Designing a minibinder against a bacterial MaoC family dehydratase

How does a small protein hold on to a β-strand whose side chains mix greasy and charged groups? It has to satisfy the backbone's hydrogen bonds, cover the nonpolar surface and accommodate the charges, all at once. That is the problem posed by this site on a bacterial MaoC family dehydratase. Every structure and outcome here comes from a model's prediction, and none from an experiment.

The target sequence: MNVKRINDFKIGDKEFFSKTISESDVYLYAGVTGDLAPHHVNADYAKGTRFQERIAHGLLIAGVMSSALTKLVAPGAVTLSHEVFFLAPVYFGDTVYAEVEVKEVDLEKRVLIIRTVVRNQNGVMVLDGSAVEKFPKAAREEKDAR

The starting binder, 63 residues long: MTRAERLERARALARALRDAALDSPSPGTTTIYQFTLPSDDDGDDIGAVVIVHNPVDDDDDDD

Computed backbone of the complex, before any changes:
């Protein structure tokens, strides 16, 4: 297991993760968090909303996006921030495709600024945003160039 | 203003909020902003969440 450091990254580095969102996923999330809003868990109620069907929690989809972040930056990074915009609903049975891409590298602060995007199976952007990931100092100074 | 332009303004706002929170002298705290940017074009509000964790760890302590 190689701990990643800021010098391991460049602008344009990216990772991906995809998942079909099931009823089981949404109900597990609702149970774990306590977010039982009826447009997530009550099909009869959801018919009367502008969504017309049950939808996944926005933050569940952000959690799916964070799996791509983990592939990109773990182990080592600690997330300092997420900024997420919920742009379209995700319905049960939709497949979501997360892509995260390094947009900025700050060597002094040891942070990456990463664009975080999720699209559905029809190419519709359901989530956009960014994350700031901070990396540790080297545990010991290793001198590659003397 | 188009939806793309509203989103870009929302990104700029979220970035400013993030930077302000990260510059705060409140280590070990978590700041959450949750807001909706209203649409000029009927019904296309943009919902946003900004979550910032100010670290307490020694990584910022250069000794």
């Amino acid at each position: 297991m190689n701990v990643k450091r800021i010098n391991d990254f460049k602008i344009g580095d990216k990772e991906f993760f995809s998942k079909t969102i099931s009823e089981s996923d949404v109900y597990l999330y609702a149970g774990v968090t306590g977010d039982l809003a009826p447009h997530h868990v009550n099909a009869d109620y959801a018919k009367g909303t502008r969504f017309q069907e049950r939808i996944a929690h926005g933050l569940l989809i952000a959690g799916v996006m964070s799996s791509a972040l983990t592939k990109l930056v773990a182990p080592g990074a600690v997330t300092l921030s997420h900024e997420v915009f919920f742009l379209a609903p995700v319905y049960f049975g939709d497949t979501v495709y997360a892509e995260v891409e390094v947009k900025e590298v700050d060597l002094e602060k040891r942070v990456l600024i990463i664009r975080t995007v999720v699209r559905n199976q029809n190419g519709v952007m359901v989530l956009d945003g960014s994350a700031v990931e901070k990396f540790p100092k080297a545990a010991r100074e290793e001198k590659d160039a003397r | 203003m188009t939806r793309a332009e509203r989103l870009e303004r929302a990104r700029a706002l979220a970035r400013a909020l993030r930077d302000a929170a990260l510059d705060s002298p409140s280590p070990g705290t978590t700041t959450i902003y949750q807001f909706t940017l209203p649409s000029d074009d009927d019904g296309d509000d943009i919902g946003a969440v900004v979550i910032v964790h100010n670290p307490v760890d020694d990584d910022d302590d250069d000794d």

The binder's second strand pairs with the target strand running from L80 to L87, while its helix lies across the target's E83, F85 and L87. An acidic tail trails near basic target residues. Each step makes one or more substitutions in the binder and is compared with the working design, the most favorable one up to that point.

Step 1. What do A14R and D61K together do to predicted binding? Result: Decline, and a large one. The binder's A14 sits on the helix against the target's E83 and F85, while tail residue D61 only grazes the target's K137. The variant cannot be placed reliably. Arginine may be too bulky for the alanine's space, and the new lysine may be repelled by K137, but the two effects cannot be separated.

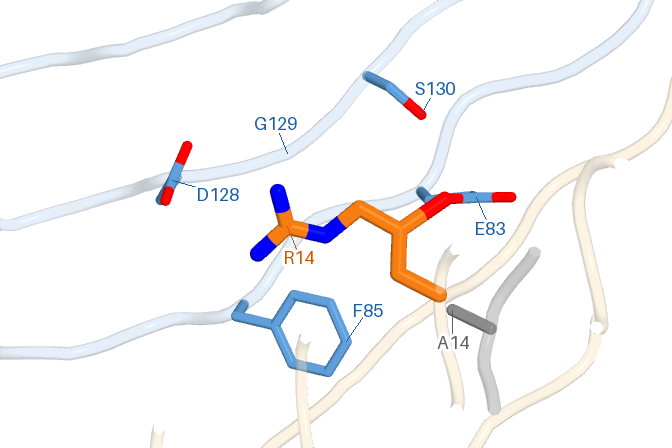
A14R near the target's E83, F85 and D128, with the old side chain in gray, the new one in orange and target residues in blue. Each close-up shows one of several predicted models, with close polar atoms joined by dashes; a bond that most other predictions lack is treated as absent in the text.

Step 2. Up, down or flat: where does H53F send predicted binding? Result: Down. The binder's H53, on the pairing strand, makes a backbone hydrogen bond with the target's L80, and with phenylalanine there the model finds no dependable arrangement. Phenylalanine has the same backbone groups, so that contact does not explain the loss.

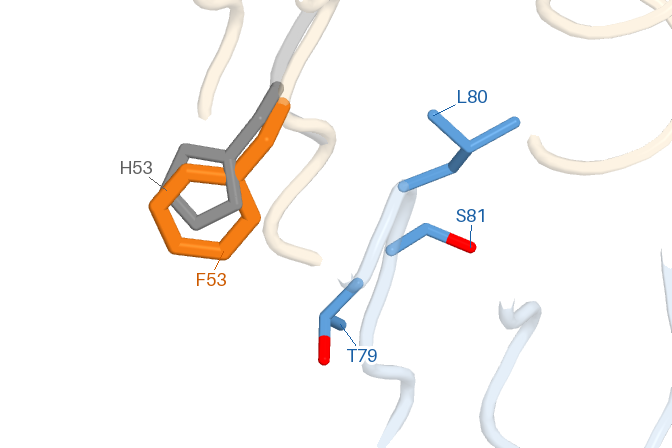
H53F beside the target's T79, L80 and S81.

Step 3. If the binder carried A10V, would its predicted binding get stronger? Result: No, it would weaken. The binder's A10 rests on the target's F85, and the valine variant has no trustworthy placement. A branched side chain probably crowds this close approach, and valine also suits a helix less well than alanine.

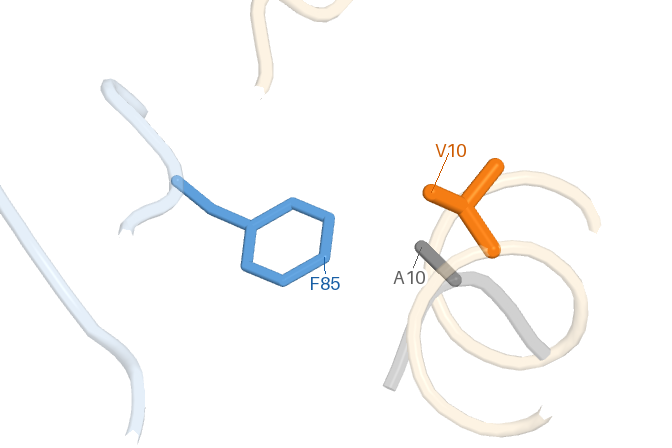
A10V next to the target's F85.

Step 4. Does V49P make the binder stick better in the model? Result: No, predicted binding is far worse. The binder's V49 pairs its backbone with the target's V84 and leans against F86. With proline, the binding mode becomes uncertain. Proline has no amide hydrogen to donate and restricts the backbone, which likely disrupts the middle of the strand pairing.

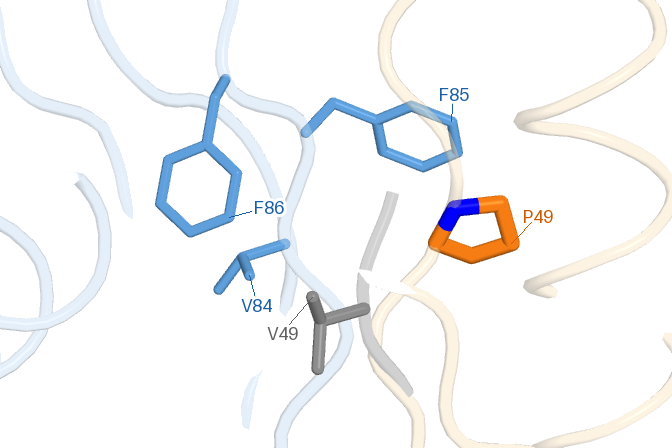
V49P opposite the target's V84, F85 and F86.

Step 5. If we introduce D60E, should we expect an improvement? Result: No, expect no meaningful change. In the binder's tail, D60 forms a salt bridge with the target's K134, whereas the longer glutamate finds no lasting partner. That bridge apparently contributes little, and the starting binder remains the working design.

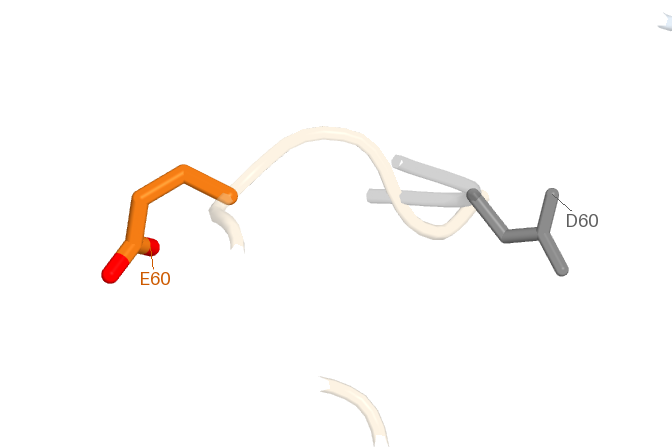
D60E, with the old binder laid onto the new pose and no target residue close enough to draw.

Step 6. What verdict describes the predicted effect of R11K? Result: Improvement. The binder's R11, on the helix, lies against the target's F85 and forms a salt bridge with D128, but sits near the like-charged R115. Lysine keeps all three relationships and also nestles against D128. Its slimmer tip may fit better between the target's opposing charges. R11K joins the working design.

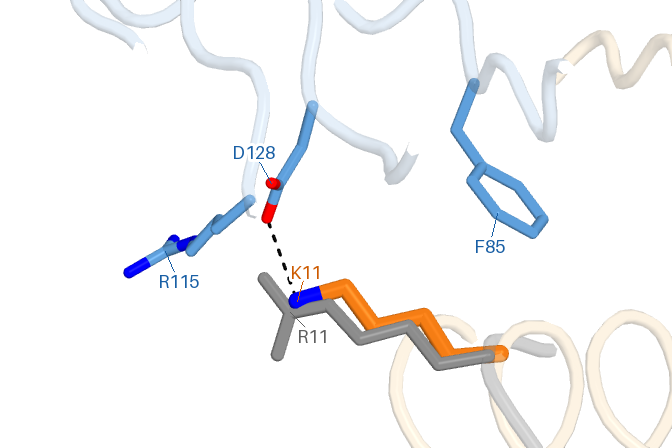
R11K among the target's F85, R115 and D128.

Step 7. Does D42P move predicted binding up, down or neither? Result: Neither, it is about flat. The binder's loop residue D42 has no regular partner on the target, and proline merely brushes the target's R50. Elsewhere, a salt bridge from the binder's D60 to the target's R110 disappears at no evident cost. The substitution is not kept.

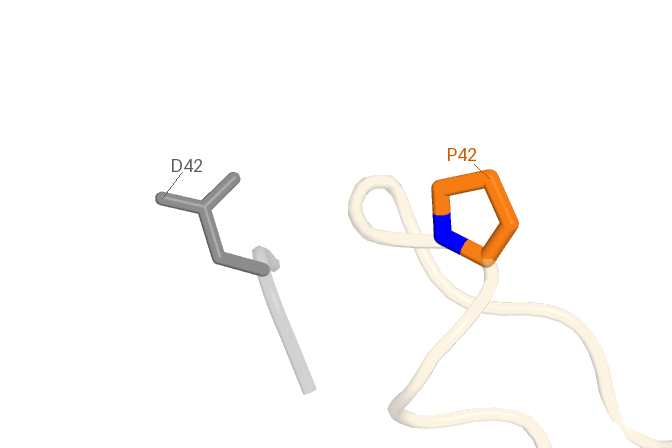
D42P, with the old binder laid onto the new pose and no target residue within drawing range.

Step 8. With A14L, D58N, D59R and D60N, would predicted binding get stronger? Result: No, it would weaken sharply. Leucine adds bulk where the binder meets the target's E83 and F85. In the tail, D58 has no fixed partner, but D59 bridges to the target's R110, and D60 to R110 and K137. All three negative charges go, and no reliable complex emerges. Crowding at position 14 would fit step 1, though both steps also make the tail more positive.

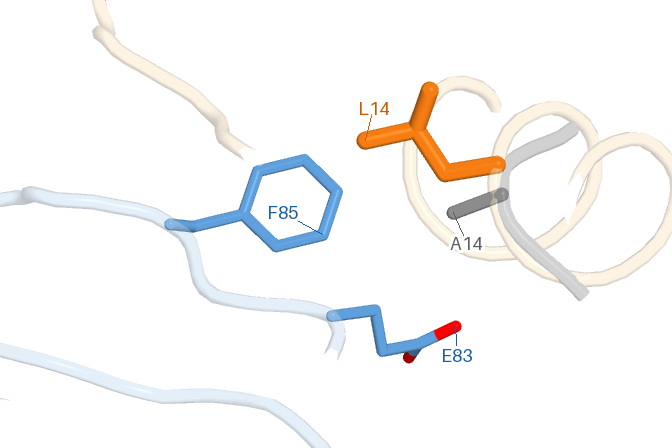
A14L against the target's E83 and F85.

Step 9. Do D42P, V49I, V50I and D58S help the binder stick? Result: Yes, they improve predicted binding. On the pairing strand, I49 keeps valine's backbone bond to the target's V84 and its contact with F86, and additionally reaches the target's L59. The binder's I50 touches the target's E83 as valine did, while positions 42 and 58 stay unengaged. A salt bridge also appears between the binder's R15 and the target's E104. Fuller nonpolar contact at 49 is plausible as a cause, but is not tested alone. All four are carried forward.

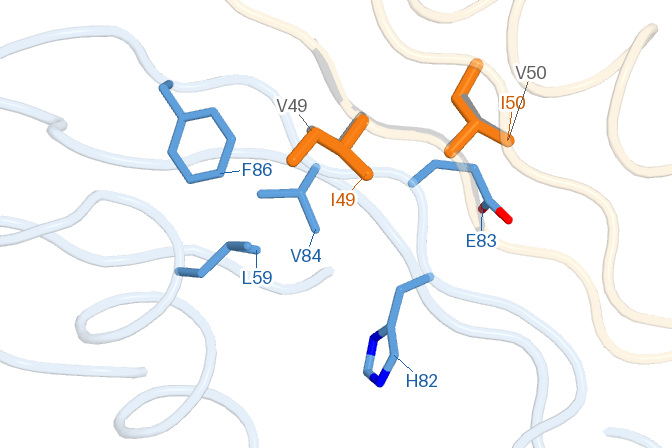
V49I and V50I with the target's L59, E83, V84 and F86.

Step 10. Should we expect the binder to improve with G43A? Result: Yes, improvement is expected. This loop position only skims the target's R50, both before and after, so contacts do not explain the gain. Alanine may make the loop less floppy than glycine does. G43A is kept.

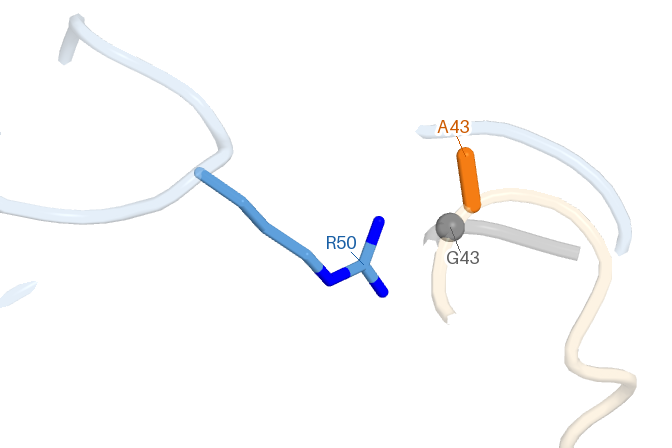
G43A near the target's R50.

Step 11. How does I46K affect predicted binding? Result: Decline, and a steep one. The binder's I46, early in the pairing strand, covers the target's F85 and L87. Lysine still touches L87 and hydrogen bonds to its backbone, but leaves F85. The binder's R3 loses its hold on L87, and R15 its bridge to the target's E104. New contacts with the target's V84, S130 and V132 do not compensate. This spot seems to need a nonpolar side chain that spans both F85 and L87.

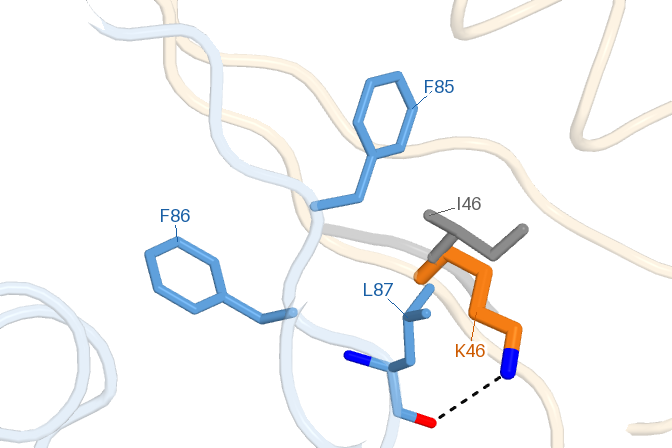
I46K beside the target's F85, F86 and L87.

Step 12. Up, down or flat for predicted binding with R3E, A10V, I50V and D59E? Result: Far down. Beforehand, the binder's R3 lies against the target's L87 and hydrogen bonds to its backbone, A10 meets F85, I50 meets E83, and D59 grazes R110, K134 and K137. Afterwards, the model cannot settle on a complex. Glutamate cannot donate arginine's side-chain hydrogen bonds, and A10V is unfavorable alone in step 3, but the blame cannot be apportioned.

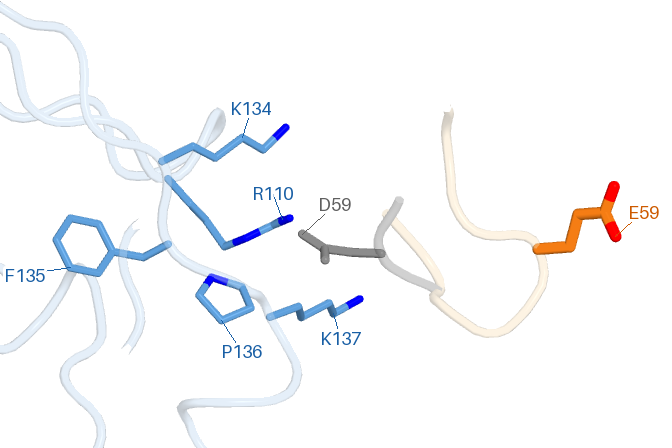
D59E, with the variant laid onto the earlier design's pose, near the target's R110, K134 and K137.

Step 13. If the binder carried K11Y and D59L, would the model have it bind more strongly? Result: No, much more weakly. Tyrosine keeps contact with the target's F85 and D128 and removes the repulsion from R115, but trades the salt bridge to D128 for a hydrogen bond. L59 in the binder's tail just brushes the target's R110. The binder's D60 gains bridges to the target's R110 and K134, while R3 loses side-chain contact with L87. Losing the charge at 11 may be the main cost, although the tail changes too.

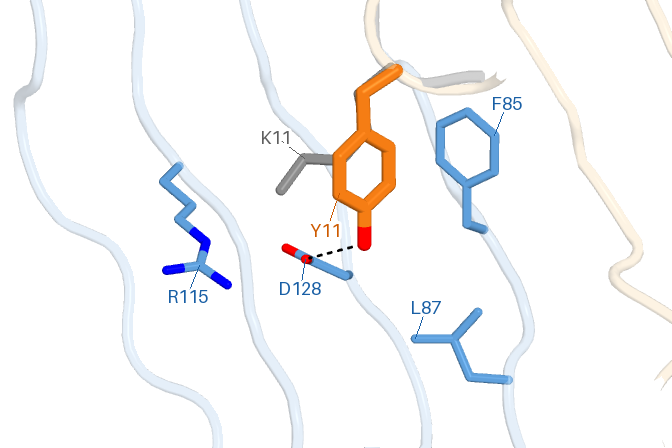
K11Y among the target's F85, L87, R115 and D128.

Step 14. Do R3S, L7M, H53E and D59E give a better predicted grip? Result: No, a far worse one. Serine shortens the side chain that reaches the target's L87, and flexible methionine replaces the leucine covering F85 and L87. Glutamates arrive at 53, which pairs with the target's L80, and at 59, loosely near its basic residues. The resulting placement is too uncertain to read contacts from, and no single substitution can be blamed.

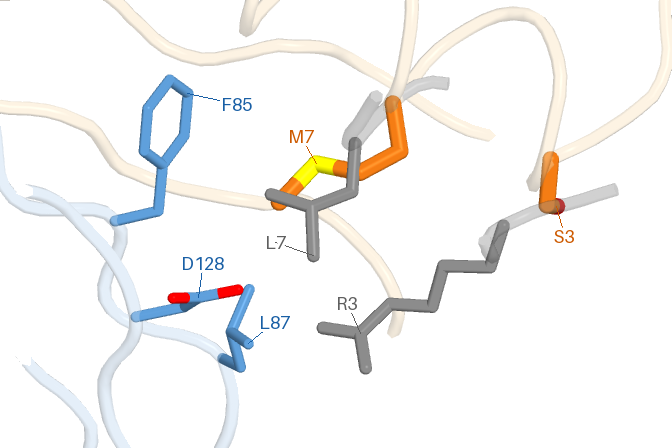
L7M and R3S near the target's F85, L87 and D128.

Step 15. If we introduce L37I and G47P, should we expect a better binder? Result: Yes, expect an improvement. On the binder's first strand, L37 makes no sustained contact, but isoleucine reaches the target's F85. On the pairing strand, proline keeps glycine's backbone bond with the target's F86 and adds contact with that residue. Why does proline fit here and not at 49? The bond at 47 presumably uses the binder's carbonyl, which proline retains. Both substitutions are kept, and their shares of the gain are unknown.

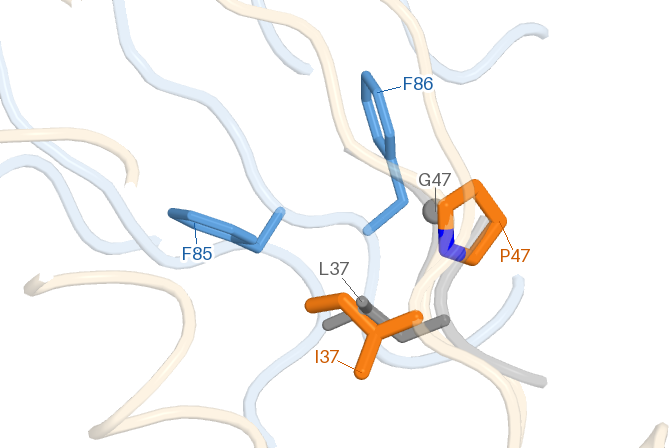
G47P and L37I against the target's F85 and F86.

Step 16. What is the predicted effect of I50V? Result: None, or nearly so. Both of these strand-friendly, branched side chains rest against the target's E83. The extra carbon seems unimportant, which suggests that V50I is not the source of the gain in step 9. The working design retains I50.

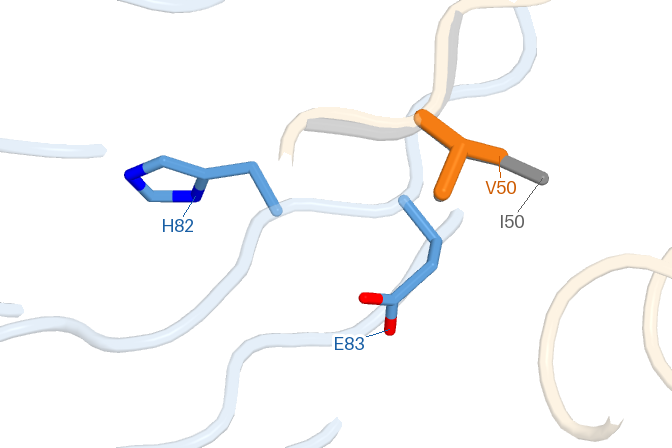
I50V beside the target's H82 and E83.

Step 17. Is predicted binding up, down or flat with A16E? Result: Essentially flat. Neither alanine nor glutamate at this helix position engages the target, so the added charge apparently has little to act on. A16 stays.

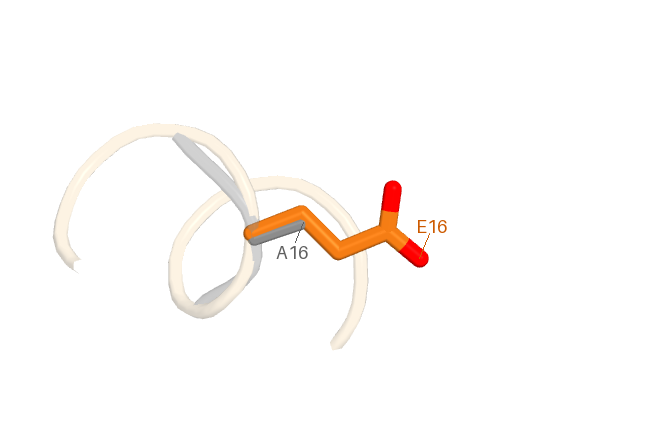
A16E, with no target residue near enough to draw.

Step 18. With I46V and I50V, would predicted binding get stronger? Result: No, it would weaken. V46 still touches the target's F85 and L87, and V50 still touches E83, but the binder's R3 no longer lies against L87. Since I50V alone changes little, I46V is the likely cause. Valine probably fills this nonpolar spot less completely than isoleucine. Neither substitution is kept.

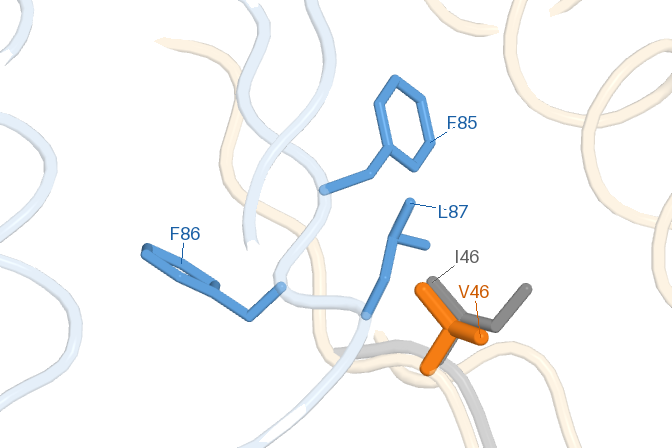
I46V next to the target's F85, F86 and L87.

Step 19. Does R9L make the modelled binder stick better? Result: No, predicted binding stays roughly where it was. Neither arginine nor leucine at this helix position keeps contact with the target, so the extra nonpolar surface presumably covers nothing useful. R9 stays.

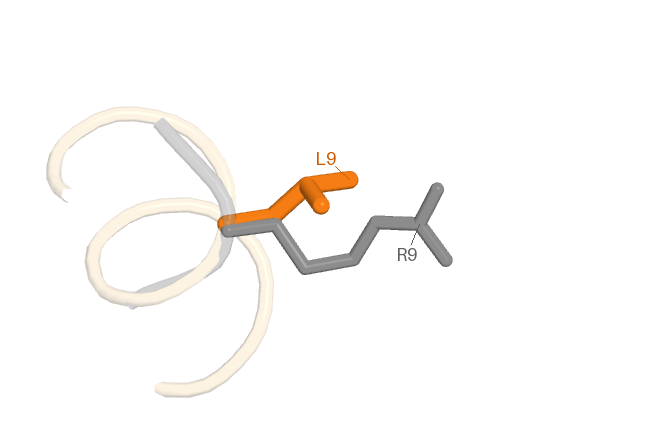
R9L, with no target residue close enough to show.

The best design overall is the one reached in step 15, carrying R11K, L37I, D42P, G43A, G47P, V49I, V50I and D58S. It is predicted to bind far better than the starting binder, with a confidently modelled interface.

The final sequence: MTRAERLERAKALARALRDAALDSPSPGTTTIYQFTIPSDDPADDIPAIIIVHNPVDSDDDDD

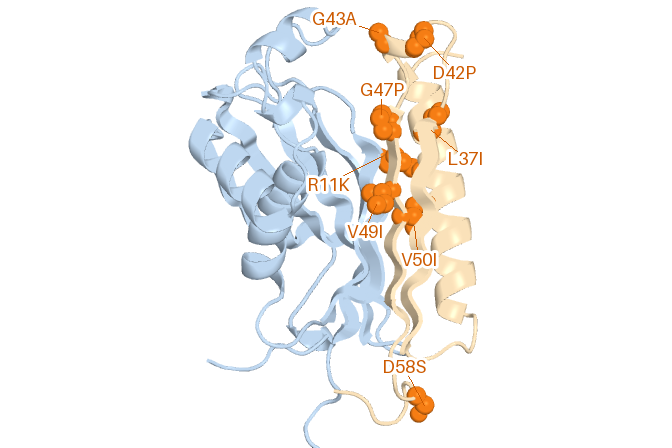
The whole final complex, with the target in pale blue, the binder in pale orange and the side chains that differ from the start as orange spheres.

So what does this target want? The predictions favor an unbroken strand pairing, with binder positions 47, 49, 51 and 53 bonded to the target's F86, V84, H82 and L80. Proline is accommodated at 47 but should be avoided at 49, where the best design has isoleucine. Position 50 takes valine or isoleucine, and 53 does better with histidine than phenylalanine.

They also favor close nonpolar cover of the target's F85 and L87, supplied by the binder's L7, I37, I46 and A48, with R3 bonding to the backbone of L87. Isoleucine at 46 is preferred to valine and strongly preferred to lysine. Alanine is the safer choice at 10 and probably at 14, although larger residues at 14 appear only alongside other substitutions.

Around that core, the favored design sets positive charges against the target's acids: K11 with D128, R15 with E104 and R18 with E83. Only position 11 is tested directly, and there lysine beats arginine. In the loop, alanine is favored over glycine at 43. The tail's salt bridges shift from design to design, so no particular one looks essential, but keeping the tail acidic is prudent. The substitutions tried at 9 and 16, away from the interface, make little predicted difference.